The target is a Gfo/Idh/MocA-like oxidoreductase N-terminal domain-containing protein.

Target sequence (residues cited without a prefix): MTEQKVRWGVLATGGIAATFTADLVDLPDAEVVAVASRSAEPAKAFAERFGIPRAYGDWESLAYDDGIDVVYVATRTRRTVRRPG

Starting antibody Fv (heavy chain H: and light chain L:, each numbered sequentially): VH: DVQLQESGPSLVKPSQTLSLTCSVTGDSDLGLILSWIRKFPGNRLEYMGYVTPRGSAIYNPSLKSRISITRDTSKNQYYLDLNSVTTEDTATYYCANKGLLYWGQGTLVTVSA VL: DIVLTQSPATLSVTPGNSVSLSCRASQSVRRDVHWYQQKSHESPRLLIKATSERASGIPSRFSGSGSGTDFTLSINSVETEDFGMYFCQQYRSWPWTFGGGTKLEIK

Predicted starting complex, target first:
């Protein structure tokens, strides 16, 4: 089997996001494939730090990324949102 | 500001273990997700795998159990071990971060009797 | 694994002219393609991220386009420093894979 990882997106780039992302990259069955923030530069910096291939400067773009199985919302009220399909 | 440099032998005999070191310098207090890539004669590139700051490794299935990627955080060094090599493992070996923005200079390893 | 096929294998061009390099994926990779340049005796250099975003410090004569299975790297008004190898890479599906490269050489 060449790939069976759960593909994650991370919403926001603050300390909670960084802590969660560090935990995810350590798991063999997970891959963080996208990150989004309100503007492009924080998303790009976060993506470089964690080797995340896609960085978005708006939250809506994350929702339209069909390469994501699960989104971690790293805002004041944290939640995990499972993508349909 | 992040600099990577590969080191190790340039000649390895078939059936031996190819062992390389990547030394990392520069301003990186979070640790890298460090990757190994190789370039075969004829310009074919292969993403071999990567290791996380905590030491978890993810490998290309084509290398199965022959590959080991590890790290020593106290020395800021990363290691590639490739077991049971054949002449088909002759390549230039690079270390790089996972996103492939920072690359080492590469080191040619020849596997020959 | 997703196979990336680059064409042509070699592209000869007179400096000042424009060229396009093709990368075709065996299945959809959406926009998850990077492009790299490698000059003789150098390590690869990231040129284009995510199909069309130039990496920091990359001249504007380089541009990328495409989606799905068909991707293009364009070099407008090739300069002598641009000669070398060009590789595409997909990061949609593990293991990540590279194209076989296009050699850009002086005509």
């Amino acid at each position: 089997m060449t790939e069976q990882k759960v593909r994650w997106g991370v919403l926001a780039t603050g300390g909670i996001a960084a802590t969660f992302t560090a935990d995810l990259v350590d798991l063999p069955d997970a891959e963080v494939v996208a990150v989004a923030s309100r503007s492009a530069e924080p998303a790009k910096a976060f993506a470089e730090r964690f080797g995340i291939p896609r960085a978005y400067g708006d939250w809506e773009s994350l929702a339209y990324d069909d390469g994501i199985d699960v989104v971690y919302v790293a805002t004041r009220t944290r939640r995990t949102v499972r993508r349909p399909g | 500001d992040v600099q990577l440099q590969e080191s190790g032998p340039s000649l390895v005999k078939p059936s031996q273990t190819l062992s390389l070191t990547c030394s990392v310098t520069g301003d990186s207090d979070l640790g890298l997700i460090l990757s190994w890539i190789r370039k075969f004669p004829g310009n074919r590139l292969e993403y071999m795998g990567y290791v996380t700051p905590r030491g978890s490794a993810i490998y290309n299935p084509s290398l199965k159990s022959r590959i080991s990627i590890t790290r020593d955080t106290s020395k800021n060094q990363y290691y590639l071990d490739l077991n049971s090599v054949t002449t088909e493992d002759t390549a230039t070996y690079y270390c790089a971060n996972k996103g492939l923005l920072y690359w080492g200079q590469g080191t040619l390893v020849t596997v020959s009797a | 694994d997703i196979v990336l096929t680059q064409s042509p294998a070699t592209l000869s061009v007179t400096p000042g002219n424009s060229v396009s390099l093709s990368c075709r994926a065996s299945q959809s990779v959406r926009r998850d393609v990077h492009w790299y340049q490698q000059k003789s005796h150098e390590s690869p250099r990231l040129l284009i991220k995510a199909t069309s975003e130039r990496a920091s410090g990359i001249p504007s004569r380089f541009s990328g386009s495409g989606s799905g299975t068909d991707f293009t790297l364009s070099i407008n008004s090739v300069e002598t420093e641009d000669f070398g190898m060009y590789f595409c890479q997909q990061y949609r599906s593990w293991p990540w894979t590279f194209g076989g490269g296009t050699k850009l050489e002086i005509k």

All structures and binding effects here are computed rather than measured, and they may be mistaken.

## Variant 1: H:Y50→R

Swapping in H:Y50→R is predicted to leave the antibody a weaker binder. The swap replaces an aromatic ring in CDR-H2 with a flexible, positively charged side chain. Neither version docks reliably, so contacts cannot explain the difference. The starting sequence remains the working design.

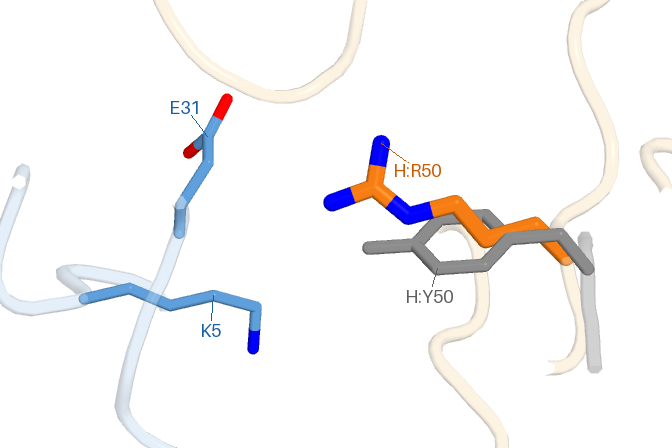
H:Y50→R near target K5 and E31, with the old side chain gray, the new one orange and target residues blue. In every panel, a dashed line is a polar contact in that particular model; only those that persist from model to model count as bonds in the text.

## Variant 2: H:S56→Y/L:R30→K/L:W94→K

Set against the working design, the predicted affinity of H:S56→Y/L:R30→K/L:W94→K comes out behind. CDR-H2 gains a ring, CDR-L1 trades one positive group for another, and CDR-L3 exchanges a ring for a charge. With placement uncertain on both sides, no single swap can be blamed. None is kept.

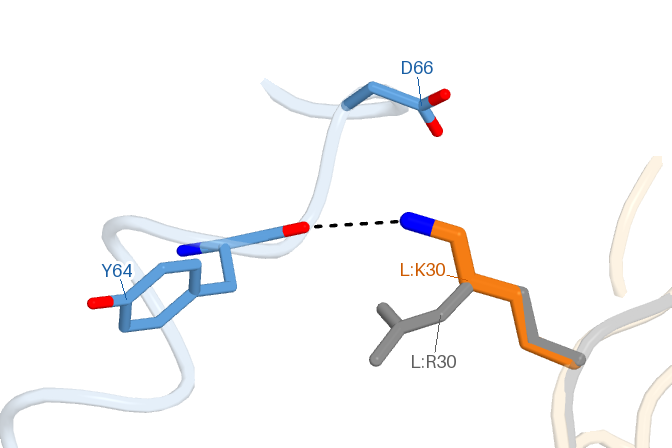
L:R30→K with target Y64 and D66, the old binder laid onto the new pose.

## Variant 3: L:Y91→F

Once L:Y91→F is in the sequence, affinity is expected to be higher. The antibody now settles into a defined pose, with L:F91 of CDR-L3 resting against P53 in a target loop. Aromatic rings pack well on proline, and removing the hydroxyl may spare the cost of burying a polar group. This becomes the working design.

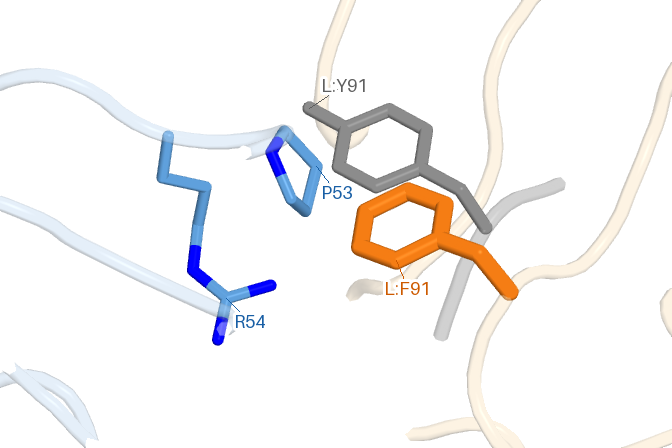
L:Y91→F with target P53 and R54.

## Variant 4: H:L32→W

The H:L32→W variant is predicted to bind the target worse. H:L32, in CDR-H1, has no consistent contact with the target, and with tryptophan there the pose becomes uncertain. No lost contact explains the result, though the larger ring may fit poorly among its present neighbors. The swap is set aside.

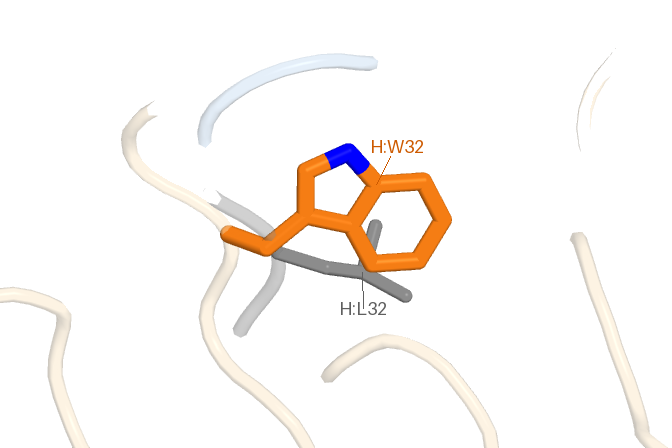
H:L32→W, with no target residue near enough to draw.

## Variant 5: L:R30→L

For the L:R30→L variant, predicted affinity declines sharply. L:R30, in CDR-L1, lies against D66 and hydrogen-bonds to its backbone, while the leucine version has no dependable pose. This target loop is acidic and probably suits a long, positive hydrogen-bond donor much better than a short hydrocarbon. Arginine stays.

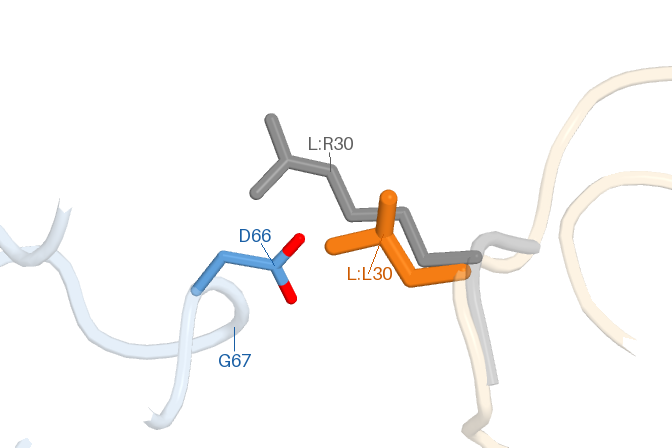
L:R30→L with target D66 and G67, the variant overlaid on the earlier design's pose.

## Variant 6: H:K98→V

Swapping in H:K98→V is expected to make a much weaker binder. H:K98, in CDR-H3, touches G51 and hydrogen-bonds to its backbone just past the end of a target helix. Helix ends often expose carbonyl oxygens that welcome a lysine amine. Valine has neither the reach nor the donor group, which may be why the variant no longer docks convincingly. Lysine is retained.

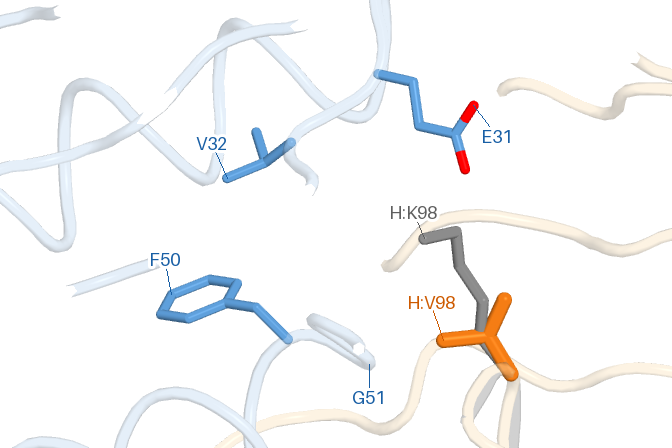
H:K98→V with target E31, V32, F50 and G51, the variant overlaid on the earlier design's pose.

## Variant 7: H:G31→F/H:L32→W/H:S56→G

The computed affinity of H:G31→F/H:L32→W/H:S56→G comes out ahead of the working design's. In CDR-H1, H:W32 now lies against R49 and F50, a good setting for an indole, while position H:31 has no lasting target contact before or after. In CDR-H2, H:S56 rested on D26, which the glycine only grazes.

The surrounding contacts shift too. H:P53 gains packing on A22 and V25, and H:R54 hydrogen-bonds to the backbone of T19. Meanwhile H:L30 loses its packing on R49, H:T52 its packing on V25, and H:Y50 its hydrogen bond to K5.

Recall that H:L32→W alone lowered predicted affinity. Its companions may let the loops accommodate the ring, but the gain can be credited only to the combination. All three swaps enter the working design.

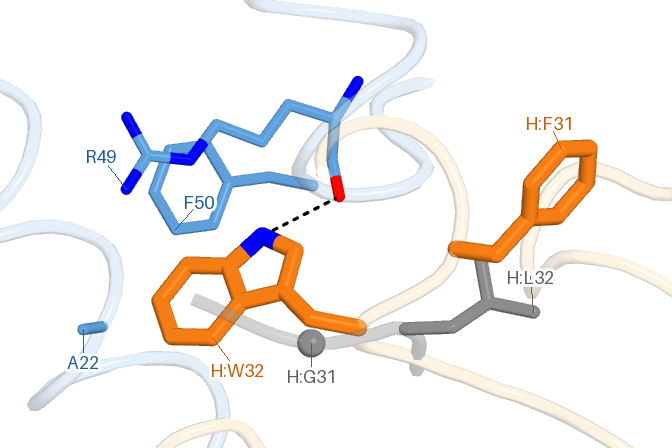
H:L32→W and H:G31→F with target A22, R49 and F50.

## Variant 8: L:W96→F

With L:W96→F in the sequence, predicted affinity is lower. L:W96, in CDR-L3, only brushes E31 on a target strand, yet the smaller ring leaves the pose uncertain. So light a contact explains little. The indole's bulk or its NH group may help organize the binding site, and it is kept.

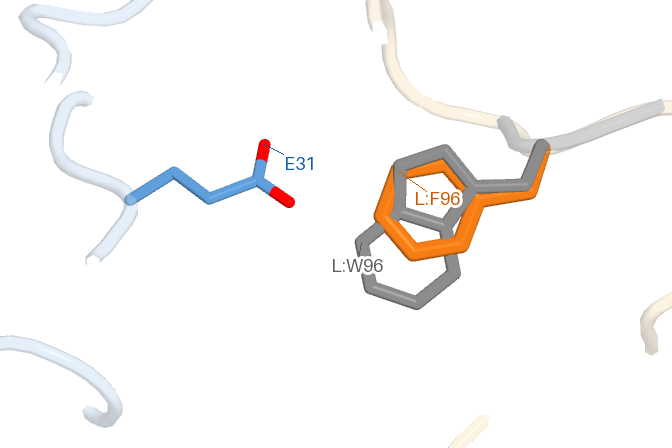
L:W96→F with target E31, the variant overlaid on the earlier design's pose.

## Variant 9: H:W32→F/H:Y50→S/H:G56→E

The H:W32→F/H:Y50→S/H:G56→E variant binds far worse in the prediction. It has no reliable pose, and there are several possible causes. Phenylalanine offers R49 and F50 less surface than tryptophan, serine removes a ring that grazed V25, and glutamate brings negative charge close to D26. Their effects cannot be separated, and all are dropped.

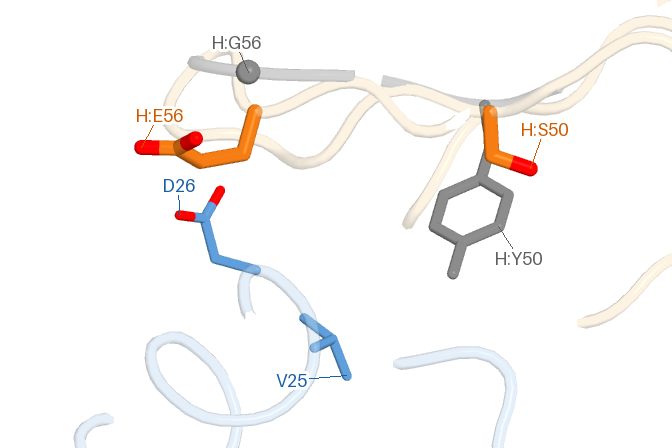
H:G56→E and H:Y50→S with target V25 and D26, the variant overlaid on the earlier design's pose.

## Variant 10: H:Y50→D

For H:Y50→D, computed affinity falls steeply. The tyrosine makes only glancing contact with V25, too little to explain why the aspartate version lacks a settled pose. Arginine here was also unfavorable, as was the combination containing serine. Since both charges fare badly, the ring itself probably matters, perhaps as support for the neighboring loops. H:Y50 remains.

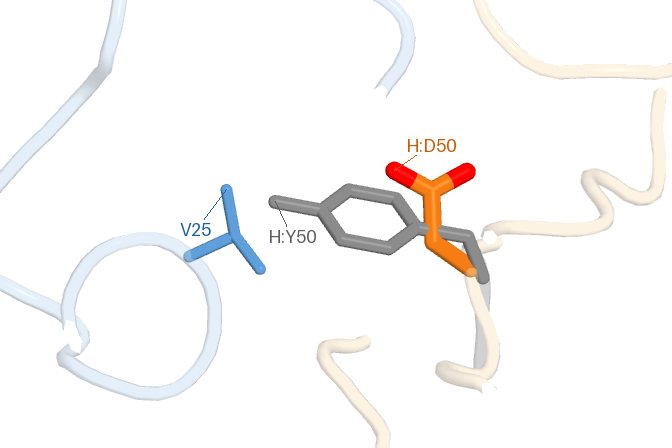
H:Y50→D with target V25, the variant overlaid on the earlier design's pose.

## Variant 11: H:I33→D

Swapping in H:I33→D should, by the prediction, leave a far weaker binder. H:I33, in CDR-H1, sits against F50, and with aspartate the antibody cannot be placed with confidence. A carboxylate beside a phenyl ring would likely give up water without finding a polar partner. Isoleucine stays.

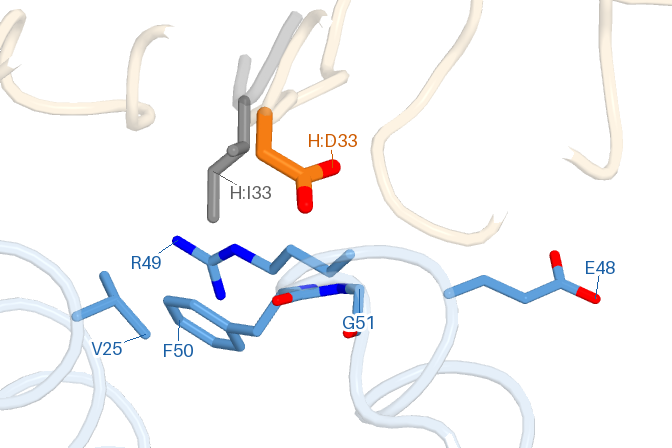
H:I33→D with target V25, E48, R49, F50 and G51, the variant overlaid on the earlier design's pose.

## Variant 12: H:P53→I/H:N97→W/H:G99→L

The modelled affinity of H:P53→I/H:N97→W/H:G99→L comes out far behind the working design's. H:P53 nestles against A22, V25 and F50, a nonpolar patch spanning two target helices. In CDR-H3, H:N97 skims E48 and H:G99 skims G51. All three replacements add bulk, and the variant has no clear pose. Crowding or altered loop shape could be responsible, though the share of each swap is unknown. None carries forward.

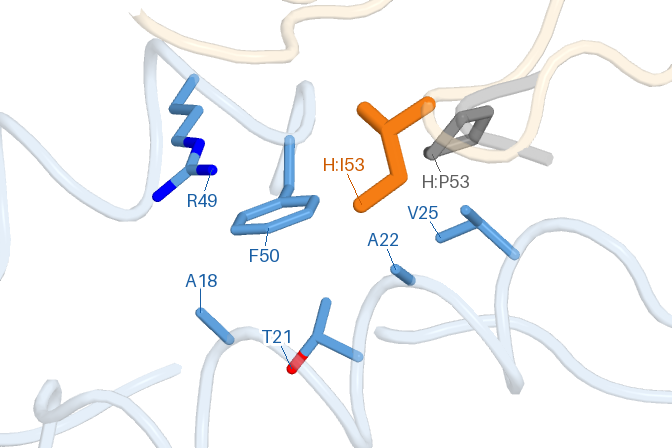
H:P53→I with target A18, T21, A22, V25, R49 and F50, the variant overlaid on the earlier design's pose.

## Variant 13: H:L30→R

Once H:L30→R is in place, predicted affinity is much higher. The leucine in CDR-H1 made only faint contact with E48 and R49. Now the backbones of both H:R30 and H:W32 hydrogen-bond to the backbone of R49. In CDR-H2, H:T52 regains its packing on V25 and H:R54 settles against A22.

The new hydrogen bonds use main-chain atoms, so arginine's contribution appears indirect. It may tolerate this polar edge better than leucine, allowing the whole loop to seat closer. The swap joins the working design.

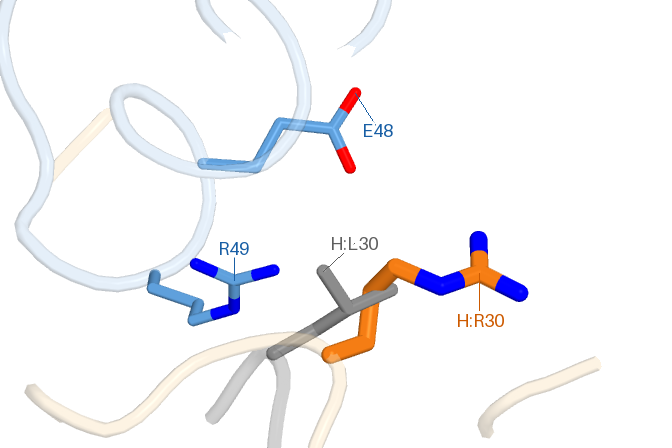
H:L30→R with target E48 and R49.

## Variant 14: H:R54→Y

The H:R54→Y variant is expected to bind much worse. H:R54, in CDR-H2, runs along a target helix, hydrogen-bonding to the T19 backbone, packing on A22 and D26, and forming a salt bridge with D23. With tyrosine the pose is uncertain. A stiff, neutral ring probably cannot replace a flexible positive side chain on this acidic face. The swap is discarded.

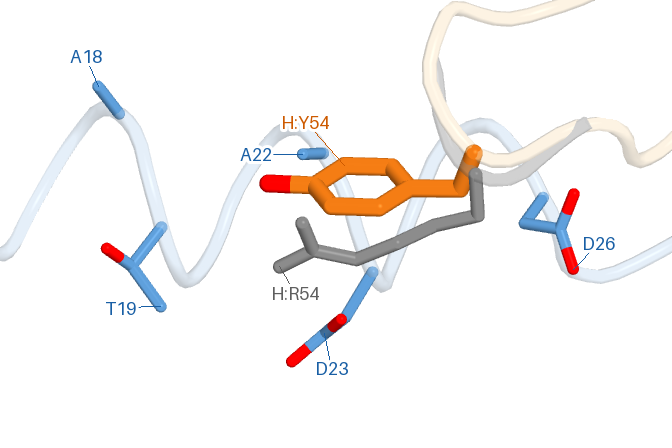
H:R54→Y with target A18, T19, A22, D23 and D26, the variant overlaid on the earlier design's pose.

## Variant 15: H:G99→L

For H:G99→L on its own, predicted affinity declines greatly. Where glycine just reached G51, leucine packs on G51, I52 and P53. Elsewhere, however, H:P53 loses A22, H:Y102 loses its packing on E48, and L:R92 comes close to the like-charged R54 of the target. The added side chain seems to wedge the antibody out of position, so more local contact need not mean a better interface. Glycine is kept.

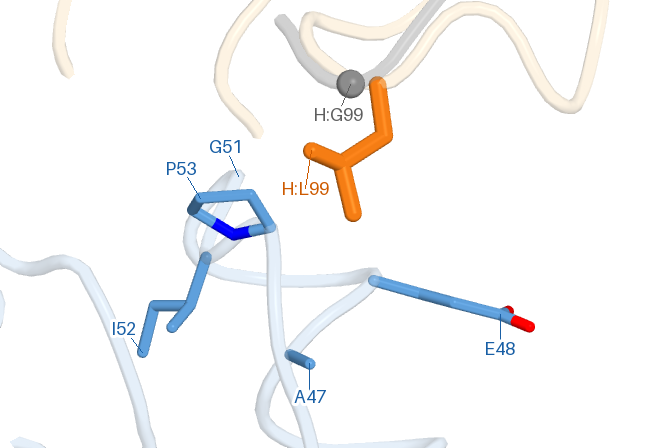
H:G99→L with target A47, E48, G51, I52 and P53.

## Variant 16: H:Y102→I

Swapping in H:Y102→I is predicted to leave an about equally good binder. H:Y102, in CDR-H3, rests on E48 and hydrogen-bonds to it, whereas isoleucine makes no regular target contact. CDR-H1 appears to compensate, as H:R30 forms a salt bridge with E48 and H:F31 packs against it. With no clear gain, the working design keeps tyrosine.

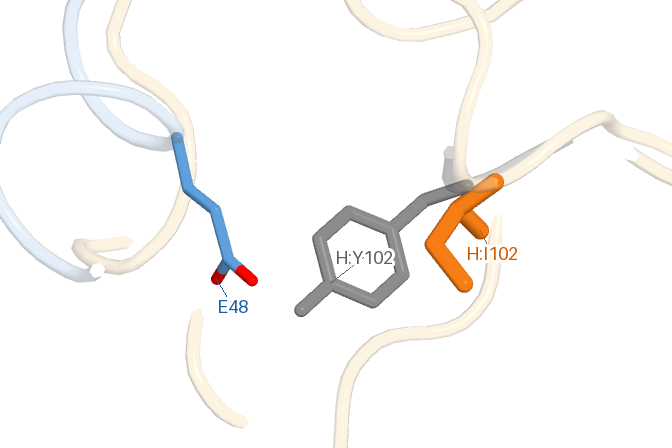
H:Y102→I with target E48.

## Variant 17: L:W96→K

Against the working design, the predicted affinity of L:W96→K comes out far behind. By this stage L:W96 both packs on E31 and hydrogen-bonds to it. Lysine makes a salt bridge instead, but packing is lost between H:P53 and F50, H:R54 and A22, and H:Y102 and E48. Phenylalanine keeps a ring and lysine keeps a donor, yet both fare worse, suggesting that this site needs the full indole. Tryptophan stays.

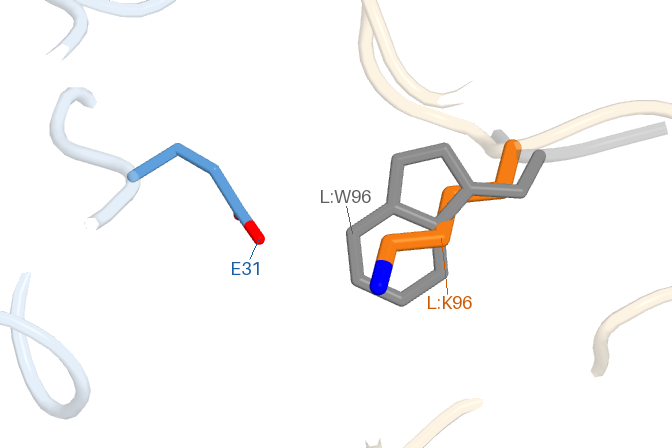
L:W96→K with target E31.

## Variant 18: H:R54→K

With H:R54→K in the sequence, computed affinity is essentially unchanged. Lysine preserves the salt bridge with D23 but gives up the T19 hydrogen bond and the packing on A22 and D26. H:P53 also loses its packing on A22 and V25. Taken with the tyrosine result, this suggests that positive charge near D23 is the main requirement here. The working design retains arginine.

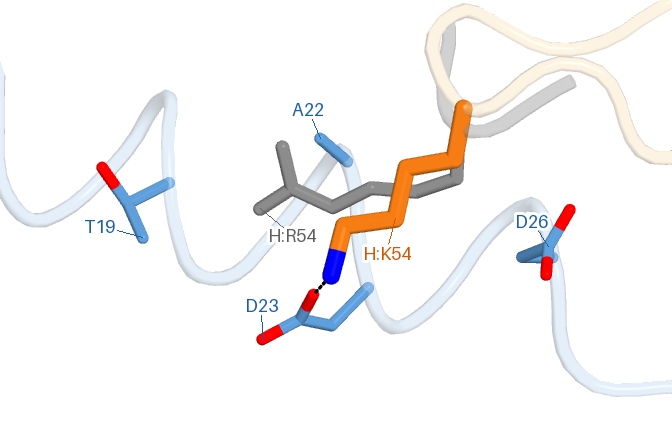
H:R54→K with target T19, A22, D23 and D26.

## The resulting design

The best design overall is variant 13, which carries H:L30→R/H:G31→F/H:L32→W/H:S56→G/L:Y91→F. It is predicted to bind far better than the starting antibody, although its modelled interface is only moderately certain.

Final sequence: VH: DVQLQESGPSLVKPSQTLSLTCSVTGDSDRFWILSWIRKFPGNRLEYMGYVTPRGGAIYNPSLKSRISITRDTSKNQYYLDLNSVTTEDTATYYCANKGLLYWGQGTLVTVSA VL: DIVLTQSPATLSVTPGNSVSLSCRASQSVRRDVHWYQQKSHESPRLLIKATSERASGIPSRFSGSGSGTDFTLSINSVETEDFGMYFCQQFRSWPWTFGGGTKLEIK

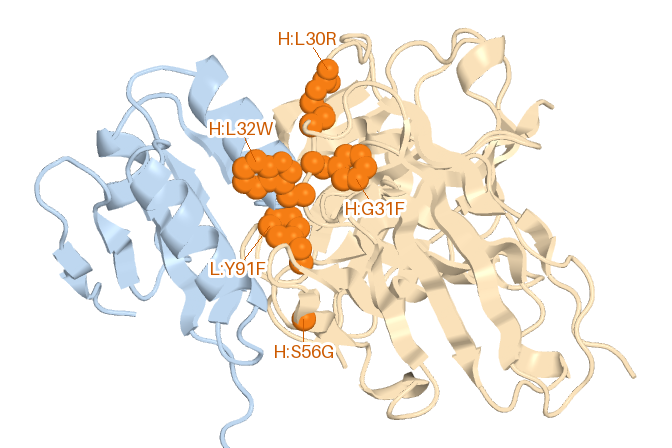
The whole final complex, with the target pale blue, the binder pale orange and side chains that differ from the start as orange spheres.

## What this target wants

The predictions favor nonpolar side chains over the patch formed by A22, V25 and F50, supplied by H:I33, H:P53 and, in the company of the swaps made with it, H:W32. They also favor phenylalanine at L:91 against the target's P53. At the nearby helix end, the preferred arrangement has arginine at H:30, the CDR-H1 backbone bonded to R49, and H:K98 donating to the backbones of F50 and G51.

Around this center, the predictions favor arginine or lysine at H:54 for D23, arginine at L:30 for D65 and D66, and tryptophan at L:96 for E31. Tyrosine is preferred at H:50 despite its slight contact, while H:102 tolerates isoleucine. L:D32 pairs with the target's R54 in the model, though its importance is untested.

The changes to avoid, on these predictions, are aspartate at H:33, charge at H:50, bulk at H:99, neutral replacements for H:R54, H:K98 or L:R30, and trading the L:W96 indole for a smaller ring or a salt bridge.